# Designing a nanobody against a Kutzneria acetyltransferase

The nanobody covers a surface of this Kutzneria acetyltransferase made mostly of loops, where aromatic and aliphatic side chains lie among charged ones. Every statement about binding here comes from computed structures, and nothing is measured.

Target sequence: MNNPMIVRTAQPAELAAVGELRVAAYNSDHFLDPFPAYADTLRALGSHGVVLVAVEGTQLLGTITLERWHSGSDLAVGPEEAEIRALAVSPSAQGRGVGRALVRAVVELGVEWGVRRGVRRLVLHSQPTMVTAHRLYEEVGFVRVPKRDYRSETFELLAYALEL

Starting nanobody: QVQLVETGGGLVQAGGSLRLSCAASGNTSSIFVMGWYRQAPGKQRELVAAIAKDGMTKYADSVQGRFTISRDNAKNAVYLQMNSLTPEDTAVYFCNAEIYDKEEGTVEYHYWGQGTQVTVSS

This is the structural model for those sequences.
Amino acid sequence: MNNPMIVRTAQPAELAAVGELRVAAYNSDHFLDPFPAYADTLRALGSHGVVLVAVEGTQLLGTITLERWHSGSDLAVGPEEAEIRALAVSPSAQGRGVGRALVRAVVELGVEWGVRRGVRRLVLHSQPTMVTAHRLYEEVGFVRVPKRDYRSETFELLAYALEL
Amino acid sequence: QVQLVETGGGLVQAGGSLRLSCAASGNTSSIFVMGWYRQAPGKQRELVAAIAKDGMTKYADSVQGRFTISRDNAKNAVYLQMNSLTPEDTAVYFCNAEIYDKEEGTVEYHYWGQGTQVTVSS
């Protein structure tokens, strides 16, 4: 390939395509059966932070989002925490290190937010079945925080954190 | 201090449909999961369907494909569309809200509605 893969902030014109990539990736992994409410959430992600994309030329390969804390945050509890959301890699781009590149880039952004915004910790929830994503997070230093897991008879979400 | 108000129960013939609604009021910011449970006479209360704030859903095996749960986060409301009803679906249906403490971990604390009767006649 003559076009190198790069990771950068999504352009405003790309955000609709990024939203559809999230839905497609989650559907292909069977994590998201047809759940209209969650698909709508995935399409709209990014209003509270920075959307990163992995691209080759104009081809969108994957995305990850870093969100500022806000009153509706799923896991983050205050302005010293930022939350990673919606790691997604195009099904056609899997196995090429795209997910790893995205996770490394979002951690670099988190370090920048530590300096510029006082963020001390990156946090995320992940489903127990997302084992590939877990390995990527662990490679860059995320650790389990079991006391922050969501556990009930309905759902289980694993909490991970990285101290900056 | 969450209050749940159910509507939409009633009598329906087998093969018919009903839509249940539940609205939450009060201190709703800590509600992570909303859902529906049911209890038939002489039986234990059982999960029917649940939906998380982010849209993830779970269904009991006995209702998969026939019931659809949905959620309006702006209204703090949850809905259960019940299709292809059978007499075995006859029960009191209860709305439920699960509270999550993000720092201290999951605290299984539930708010319950008063229940709404669904009766499916043959």

Numbering runs sequentially along each chain and follows no antibody scheme. At the start, the binder's CDR3 reaches the target's Ser73–Val77 and Lys147–Thr154 loops, while CDR1 and CDR2 meet Phe155, Leu157 and their neighbours. Each round mutates the template, meaning the best design so far, and is compared with it. All mutations are in the binder.

## Round 1

Do methionine 56 to isoleucine and tyrosine 100 to tryptophan make a better binder than the template?

Result: Yes, it is predicted to be the better binder, and it becomes the template.

In CDR3, Tyr100 hydrogen-bonds to the target's His125 and Arg148 backbone. Trp100 gives up those bonds but stays against His125 and Tyr150 and also reaches Leu75, so a broader ring may suit this spot. In CDR2, Ile56 keeps the target's Gln127 and Phe155 but loses Leu157. The binder's Lys53 also gains a salt bridge to the target's Asp74. Neither mutation can be credited alone.

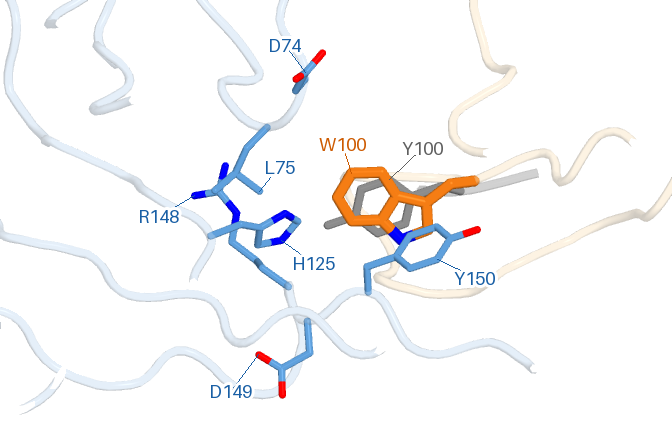
Tyrosine 100 to tryptophan near the target's Leu75, His125 and Tyr150, with the old side chain gray, the new one orange and target residues blue. Dashes in these pictures mark polar contacts in a single prediction; the discussion ignores those that don't recur across predictions.

## Round 2

Do phenylalanine 32 to arginine, tyrosine 59 to phenylalanine, lysine 102 to tyrosine and glutamate 103 to isoleucine leave binding unchanged?

Result: No, predicted binding drops sharply.

The variant has no reliable placement, so only the old contacts offer clues. Phe32 in CDR1 rests against the target's Asp74, Tyr150 and Leu157, a partly hydrophobic site that may not suit arginine. Lys102 in CDR3 hydrogen-bonds to the target's backbone at Ser73 and Ala76, which tyrosine is unlikely to reproduce. Glu103 touches the target's Val77, and Tyr59 has no consistent partner.

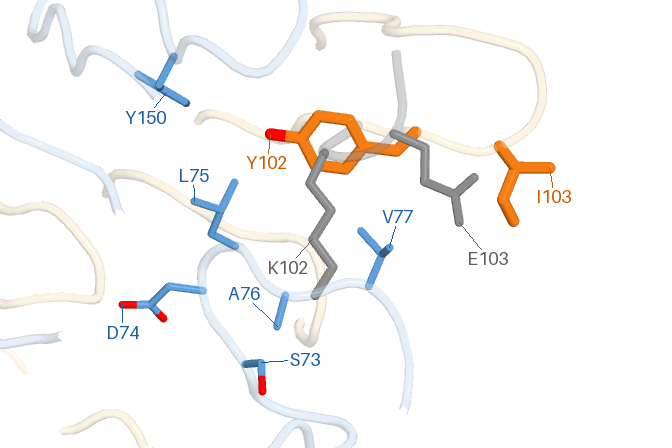
Lysine 102 to tyrosine and glutamate 103 to isoleucine, overlaid on the earlier design's pose beside the target's Ser73–Val77 loop.

## Round 3

Are alanine 52 to phenylalanine and aspartate 54 to leucine bad news for binding?

Result: Yes, the prediction is very bad news.

No dependable complex emerges. In the template's CDR2, Ala52 sits against the target's Phe155, and the backbone of Asp54 hydrogen-bonds to the target's Arg22. A rigid ring may crowd the first site, while leucine removes a negative charge near an arginine.

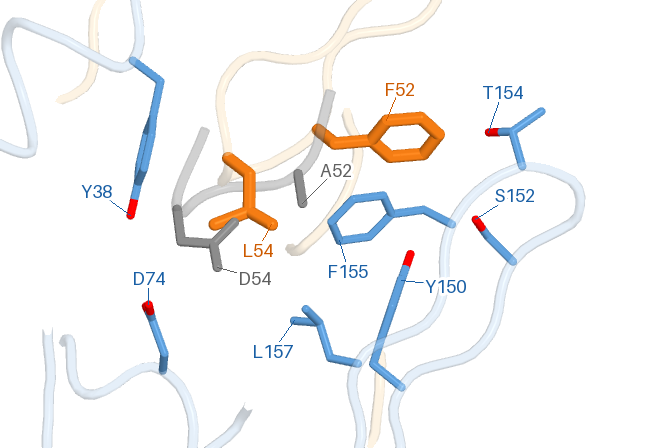
Alanine 52 to phenylalanine and aspartate 54 to leucine, with the target's Tyr38, Asp74, Phe155 and Leu157.

## Round 4

What do isoleucine 56 to methionine and tryptophan 100 to arginine do to recognition of the target?

Result: Predicted recognition suffers badly.

Arg100 hydrogen-bonds to the target's His125 and the backbone of Asp74 and Arg148, but loses Leu75. Met56 trades the target's Gln127 for Tyr38. The binder moves, and its Lys53 loses the bridge to the target's Asp74. Since the starting design also has Met56, arginine is the likelier cause: its hydrogen bonds may be a poor substitute for an aromatic face.

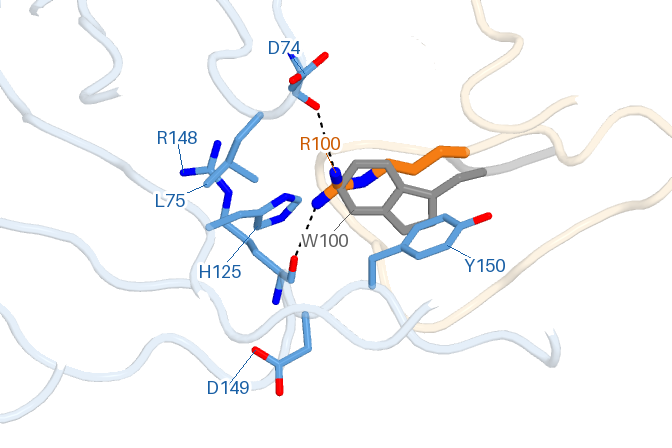
Tryptophan 100 to arginine among the target's Asp74, His125, Arg148 and Tyr150.

## Round 5

How is binding affected by valine 33 to leucine, lysine 102 to threonine, glutamate 104 to aspartate and glycine 105 to proline?

Result: Negatively, and by a wide margin in the prediction.

The binder's position becomes uncertain. Val33 in CDR1 normally fits against the target's Tyr150 and Phe155, where leucine may be too long. Thr102 probably cannot reach as far as lysine into the target's Ser73–Val77 loop. Glu104 and Gly105 only graze the target near Lys147, though proline could distort CDR3.

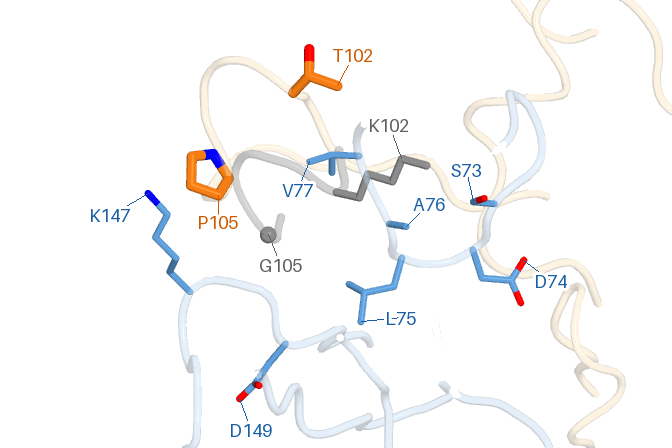
Lysine 102 to threonine and glycine 105 to proline, overlaid on the earlier design's pose near the target's Ser73–Val77 loop, Lys147 and Asp149.

## Round 6

Can a variant with phenylalanine 32 to leucine and glycine 55 to serine out-bind the template?

Result: No, it is predicted to fall far short.

Again there is no trustworthy placement. Leucine stays hydrophobic but lacks the flat ring that Phe32 lays against the target's Tyr150 and Leu157. Gly55 only brushes the target's Phe35, yet its flexibility may help CDR2 turn. Either loss could be responsible.

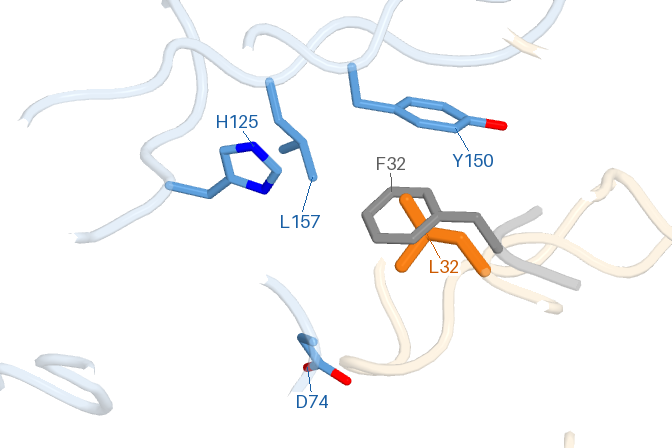
Phenylalanine 32 to leucine beside the target's Asp74, Tyr150 and Leu157.

## Round 7

Do valine 107 to threonine and glutamate 108 to proline give a better binder than the template?

Result: Yes, the prediction favors this variant, which becomes the template.

The contact with the target's Tyr150 and Ser152 moves along CDR3 from Val107 to Pro108, where glutamate had no steady partner. Thr107 only skims the target's Arg151, while the binder's Thr106 settles against Lys147 and Asp149. Proline plausibly stiffens the loop while offering a nonpolar ring to the tyrosine, though its effect is not isolated.

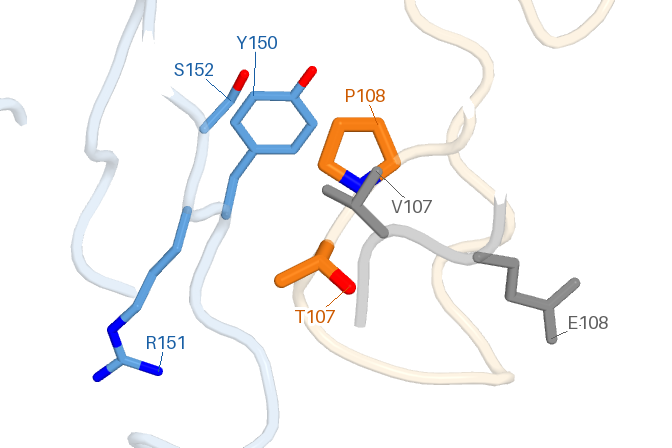
Valine 107 to threonine and glutamate 108 to proline by the target's Tyr150, Arg151 and Ser152.

## Round 8

Do tryptophan 100 to tyrosine and threonine 107 to glutamate leave binding unchanged?

Result: No, predicted binding goes down.

Tyr100 keeps the target's His125 and Tyr150 and regains a hydrogen bond to the Arg148 backbone. Glu107, like threonine, hardly meets the target's Arg151 and forms no salt bridge. The binder's Lys53 loses its bond to the target's Gly72 backbone. The smaller ring may matter, but the contacts do not settle the cause.

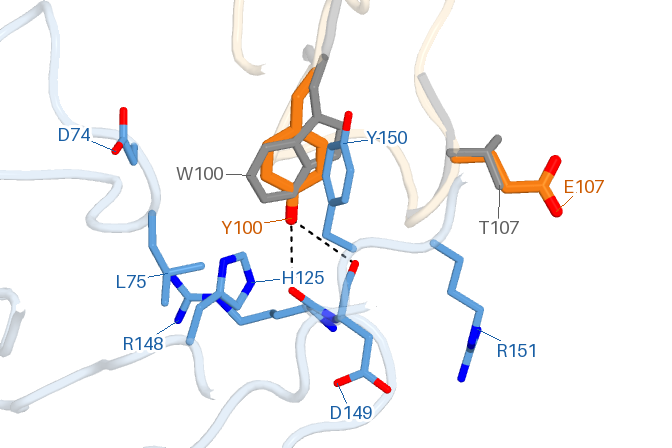
Tryptophan 100 to tyrosine and threonine 107 to glutamate near the target's His125, Arg148, Tyr150 and Arg151.

## Round 9

Are lysine 53 to arginine, isoleucine 56 to methionine, proline 108 to glycine and histidine 110 to aspartate bad news for binding?

Result: Yes, modelled binding is far worse.

Gly108 loses proline's contact with the target's Tyr150 and Ser152 and probably loosens CDR3, while Asp110 loses a faint touch on Ser152. Arg53 keeps the bridge to the target's Asp74 but not the Gly72 bond. Met56 swaps the target's Leu32 for Gln127 and Leu157. The binder's Asp54 also loses the template's salt bridge to the target's Arg22, and Thr57 its bonds to Phe31, so the losses span CDR2 and CDR3.

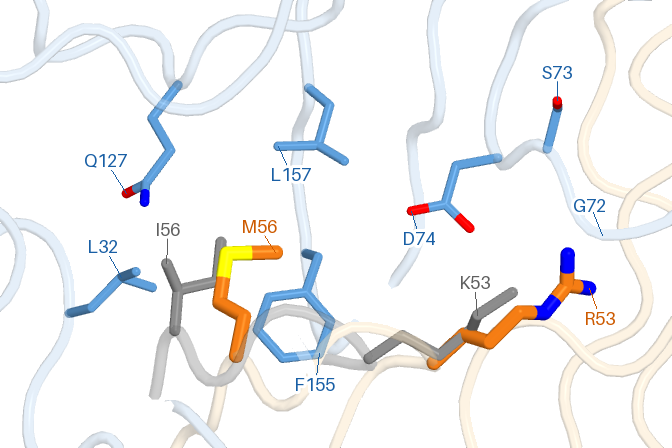
Isoleucine 56 to methionine and lysine 53 to arginine, with the target's Leu32, Gly72, Asp74, Gln127 and Phe155.

## Round 10

What effect do tryptophan 100 to phenylalanine and threonine 106 to glycine have on recognition?

Result: Recognition is predicted to suffer.

Phe100 still lies against the target's His125 and Tyr150 and adds Asp149. Gly106 makes backbone hydrogen bonds with the target's Asp149 and Arg151, but lacks the side chain that threonine rests on Lys147 and Asp149. A smaller ring and a floppier loop could each outweigh the new contacts.

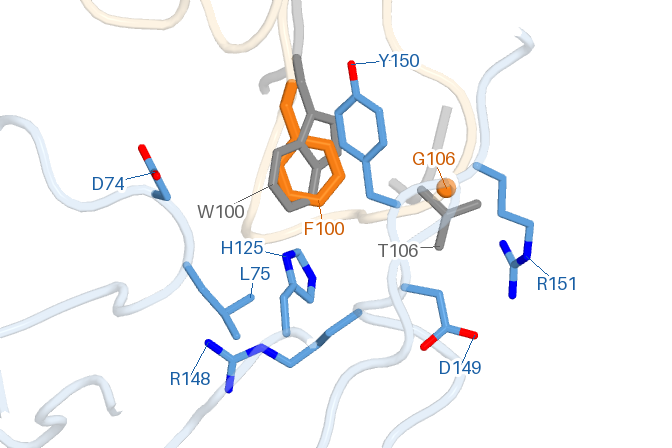
Tryptophan 100 to phenylalanine and threonine 106 to glycine near the target's His125, Asp149, Tyr150 and Arg151.

## Round 11

How is binding affected by alanine 52 to leucine, lysine 53 to arginine, isoleucine 99 to valine and histidine 110 to asparagine?

Result: Positively, according to the prediction, and this variant becomes the template.

Ala52 scarcely reaches the target's Phe155, whereas Leu52 lies against both Phe155 and Leu157, as the binder's Ile56 leaves Phe155. Arg53 keeps lysine's links to the target's Gly72 and Asp74, so arginine can fit here despite round 9. Val99 and Asn110 make no lasting contact. Better filling of the hydrophobic patch is a plausible explanation, although leucine is not tested alone.

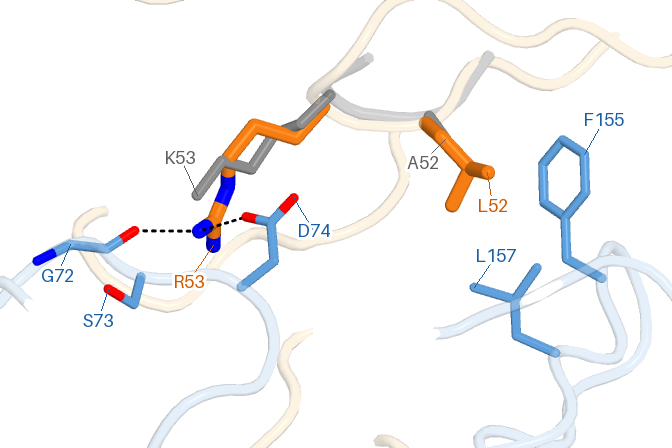
Lysine 53 to arginine and alanine 52 to leucine, with the target's Gly72, Asp74, Phe155 and Leu157.

## Round 12

Can a variant with alanine 50 to isoleucine and leucine 52 to tyrosine out-bind the template?

Result: No, its predicted binding falls well short.

Ile50 still meets the target's Thr154 and Phe155, and Tyr52 still meets Phe155 and Leu157. However, the binder is displaced: its Arg53 loses the target's Gly72, and its Asp54 loses Arg22. The added bulk may push CDR2 out of place, which would also fit the phenylalanine in round 3.

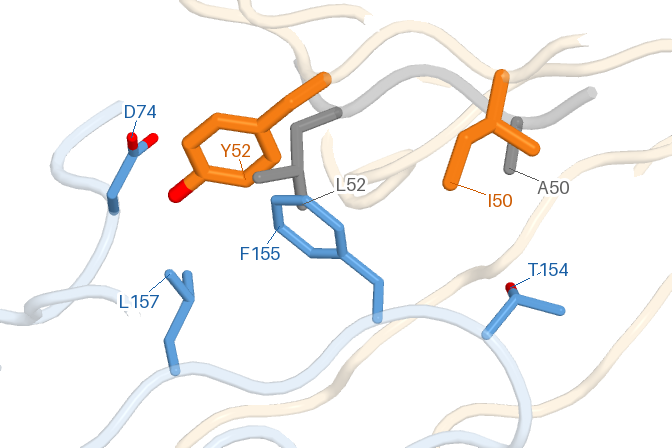
Leucine 52 to tyrosine and alanine 50 to isoleucine against the target's Thr154, Phe155 and Leu157.

## Round 13

Do tryptophan 100 to tyrosine and proline 108 to tryptophan make a better binder than the template?

Result: No, it is predicted to be a much poorer binder.

Tyr100 retains the target's His125 and Tyr150. Trp108 keeps proline's partners, adds the target's Glu153 and hydrogen-bonds to the Arg151 backbone. Yet the binder's Thr106 comes off the target's Lys147 and Asp149, and Thr57 loses its Phe31 bond. With glycine also appearing in a losing variant, proline's shape may matter more than contact area.

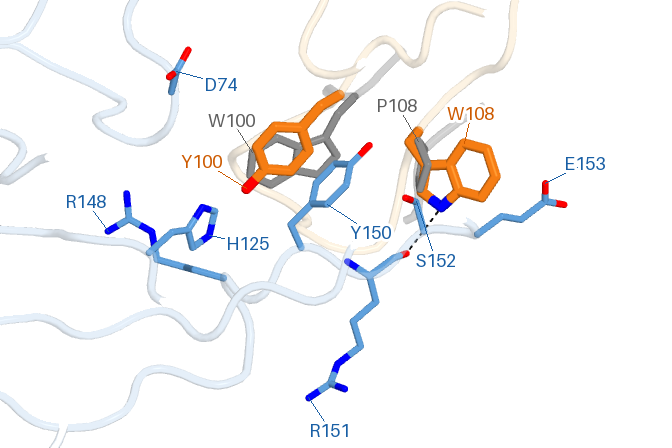
Tryptophan 100 to tyrosine and proline 108 to tryptophan near the target's His125, Tyr150, Arg151, Ser152 and Glu153.

## Round 14

Do lysine 58 to leucine and lysine 102 to serine leave binding unchanged?

Result: No, binding is expected to go down.

Leu58 in CDR2 stays against the target's Thr154 and Phe155 but cannot make lysine's hydrogen bond to the Thr154 backbone. Ser102 bonds to the target's Leu75 backbone, giving up Ser73, Ala76 and Val77. Both sites seem to benefit from a long side chain with a hydrogen-bonding tip.

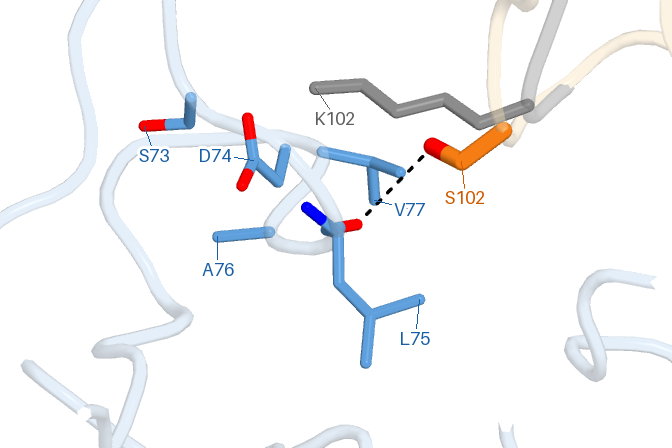
Lysine 102 to serine beside the target's Ser73, Leu75, Ala76 and Val77.

## Round 15

Are arginine 53 to glutamate and aspartate 54 to arginine bad news for binding?

Result: Yes, predicted binding is much weaker.

The template pairs Arg53 with the target's Asp74 and Asp54 with the target's Arg22. Reversing the charges removes these salt bridges and leaves Glu53 near the target's Asp74 and Arg54 near its Arg85. The binder changes position, consistent with repulsion between like charges.

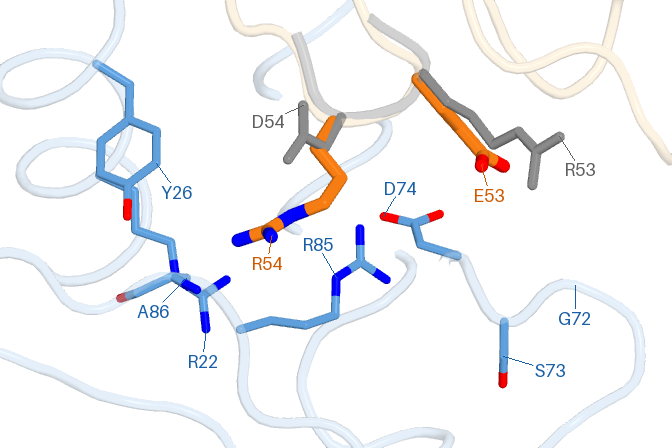
Aspartate 54 to arginine and arginine 53 to glutamate among the target's Arg22, Asp74 and Arg85.

## Round 16

What do leucine 52 to glutamate and lysine 102 to glycine do to recognition?

Result: Recognition suffers heavily in the prediction.

Glu52 puts a charge against the target's Phe155 and loses Leu157. Gly102 gives up lysine's hold on the target's Ser73–Val77 loop and only grazes Asp74. The binder sits differently, with its Arg53 gaining a bridge to the target's Glu83 but approaching the like-charged Arg85. Both mutations probably remove useful anchors.

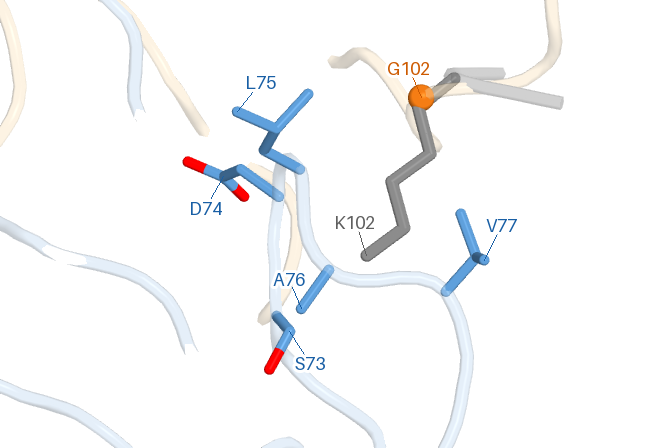
Lysine 102 to glycine beside the target's Ser73–Val77 loop.

## The best design

The round 11 design is best overall, with a confidently modelled interface and predicted binding far better than at the start. It carries Ile56 and Trp100 from round 1, Thr107 and Pro108 from round 7, and Leu52, Arg53, Val99 and Asn110 from round 11.

Final nanobody: QVQLVETGGGLVQAGGSLRLSCAASGNTSSIFVMGWYRQAPGKQRELVAAILRDGITKYADSVQGRFTISRDNAKNAVYLQMNSLTPEDTAVYFCNAEVWDKEEGTTPYNYWGQGTQVTVSS

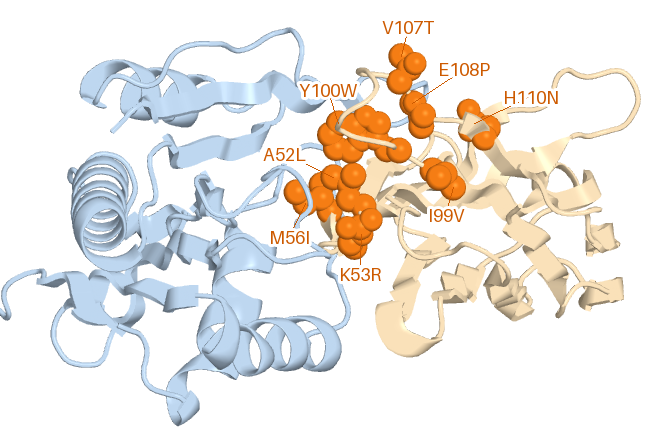
The final complex, with the target pale blue, the binder pale orange and side chains that differ from the start as orange spheres.

## What this target wants

Because mutations come in groups, the preferences at single positions are inferences. The predictions favor nonpolar cover for the target's Tyr150, Phe155 and Leu157, supplied by the binder's Phe32, Val33, small Ala50 and medium-sized Leu52. In CDR3 they favor a broad Trp100 against the target's His125 and Tyr150, with Thr106 and a rigid Pro108 along its Lys147–Ser152 stretch.

Around this core, they favor a positive binder residue 53 for the target's Asp74 and a negative residue 54 for its Arg22. The binder's long Lys58 and Lys102 reach the target's backbone, and its Glu98, never varied, hydrogen-bonds to the target's Tyr150, Ser152 and Thr154.

The predictions disfavor aromatic or acidic side chains at binder position 52, reversed charges at 53 and 54, and replacing Phe32, Trp100, Lys102 or Pro108. Extra contacts at one site are a poor guide when they come with the loss of anchors elsewhere.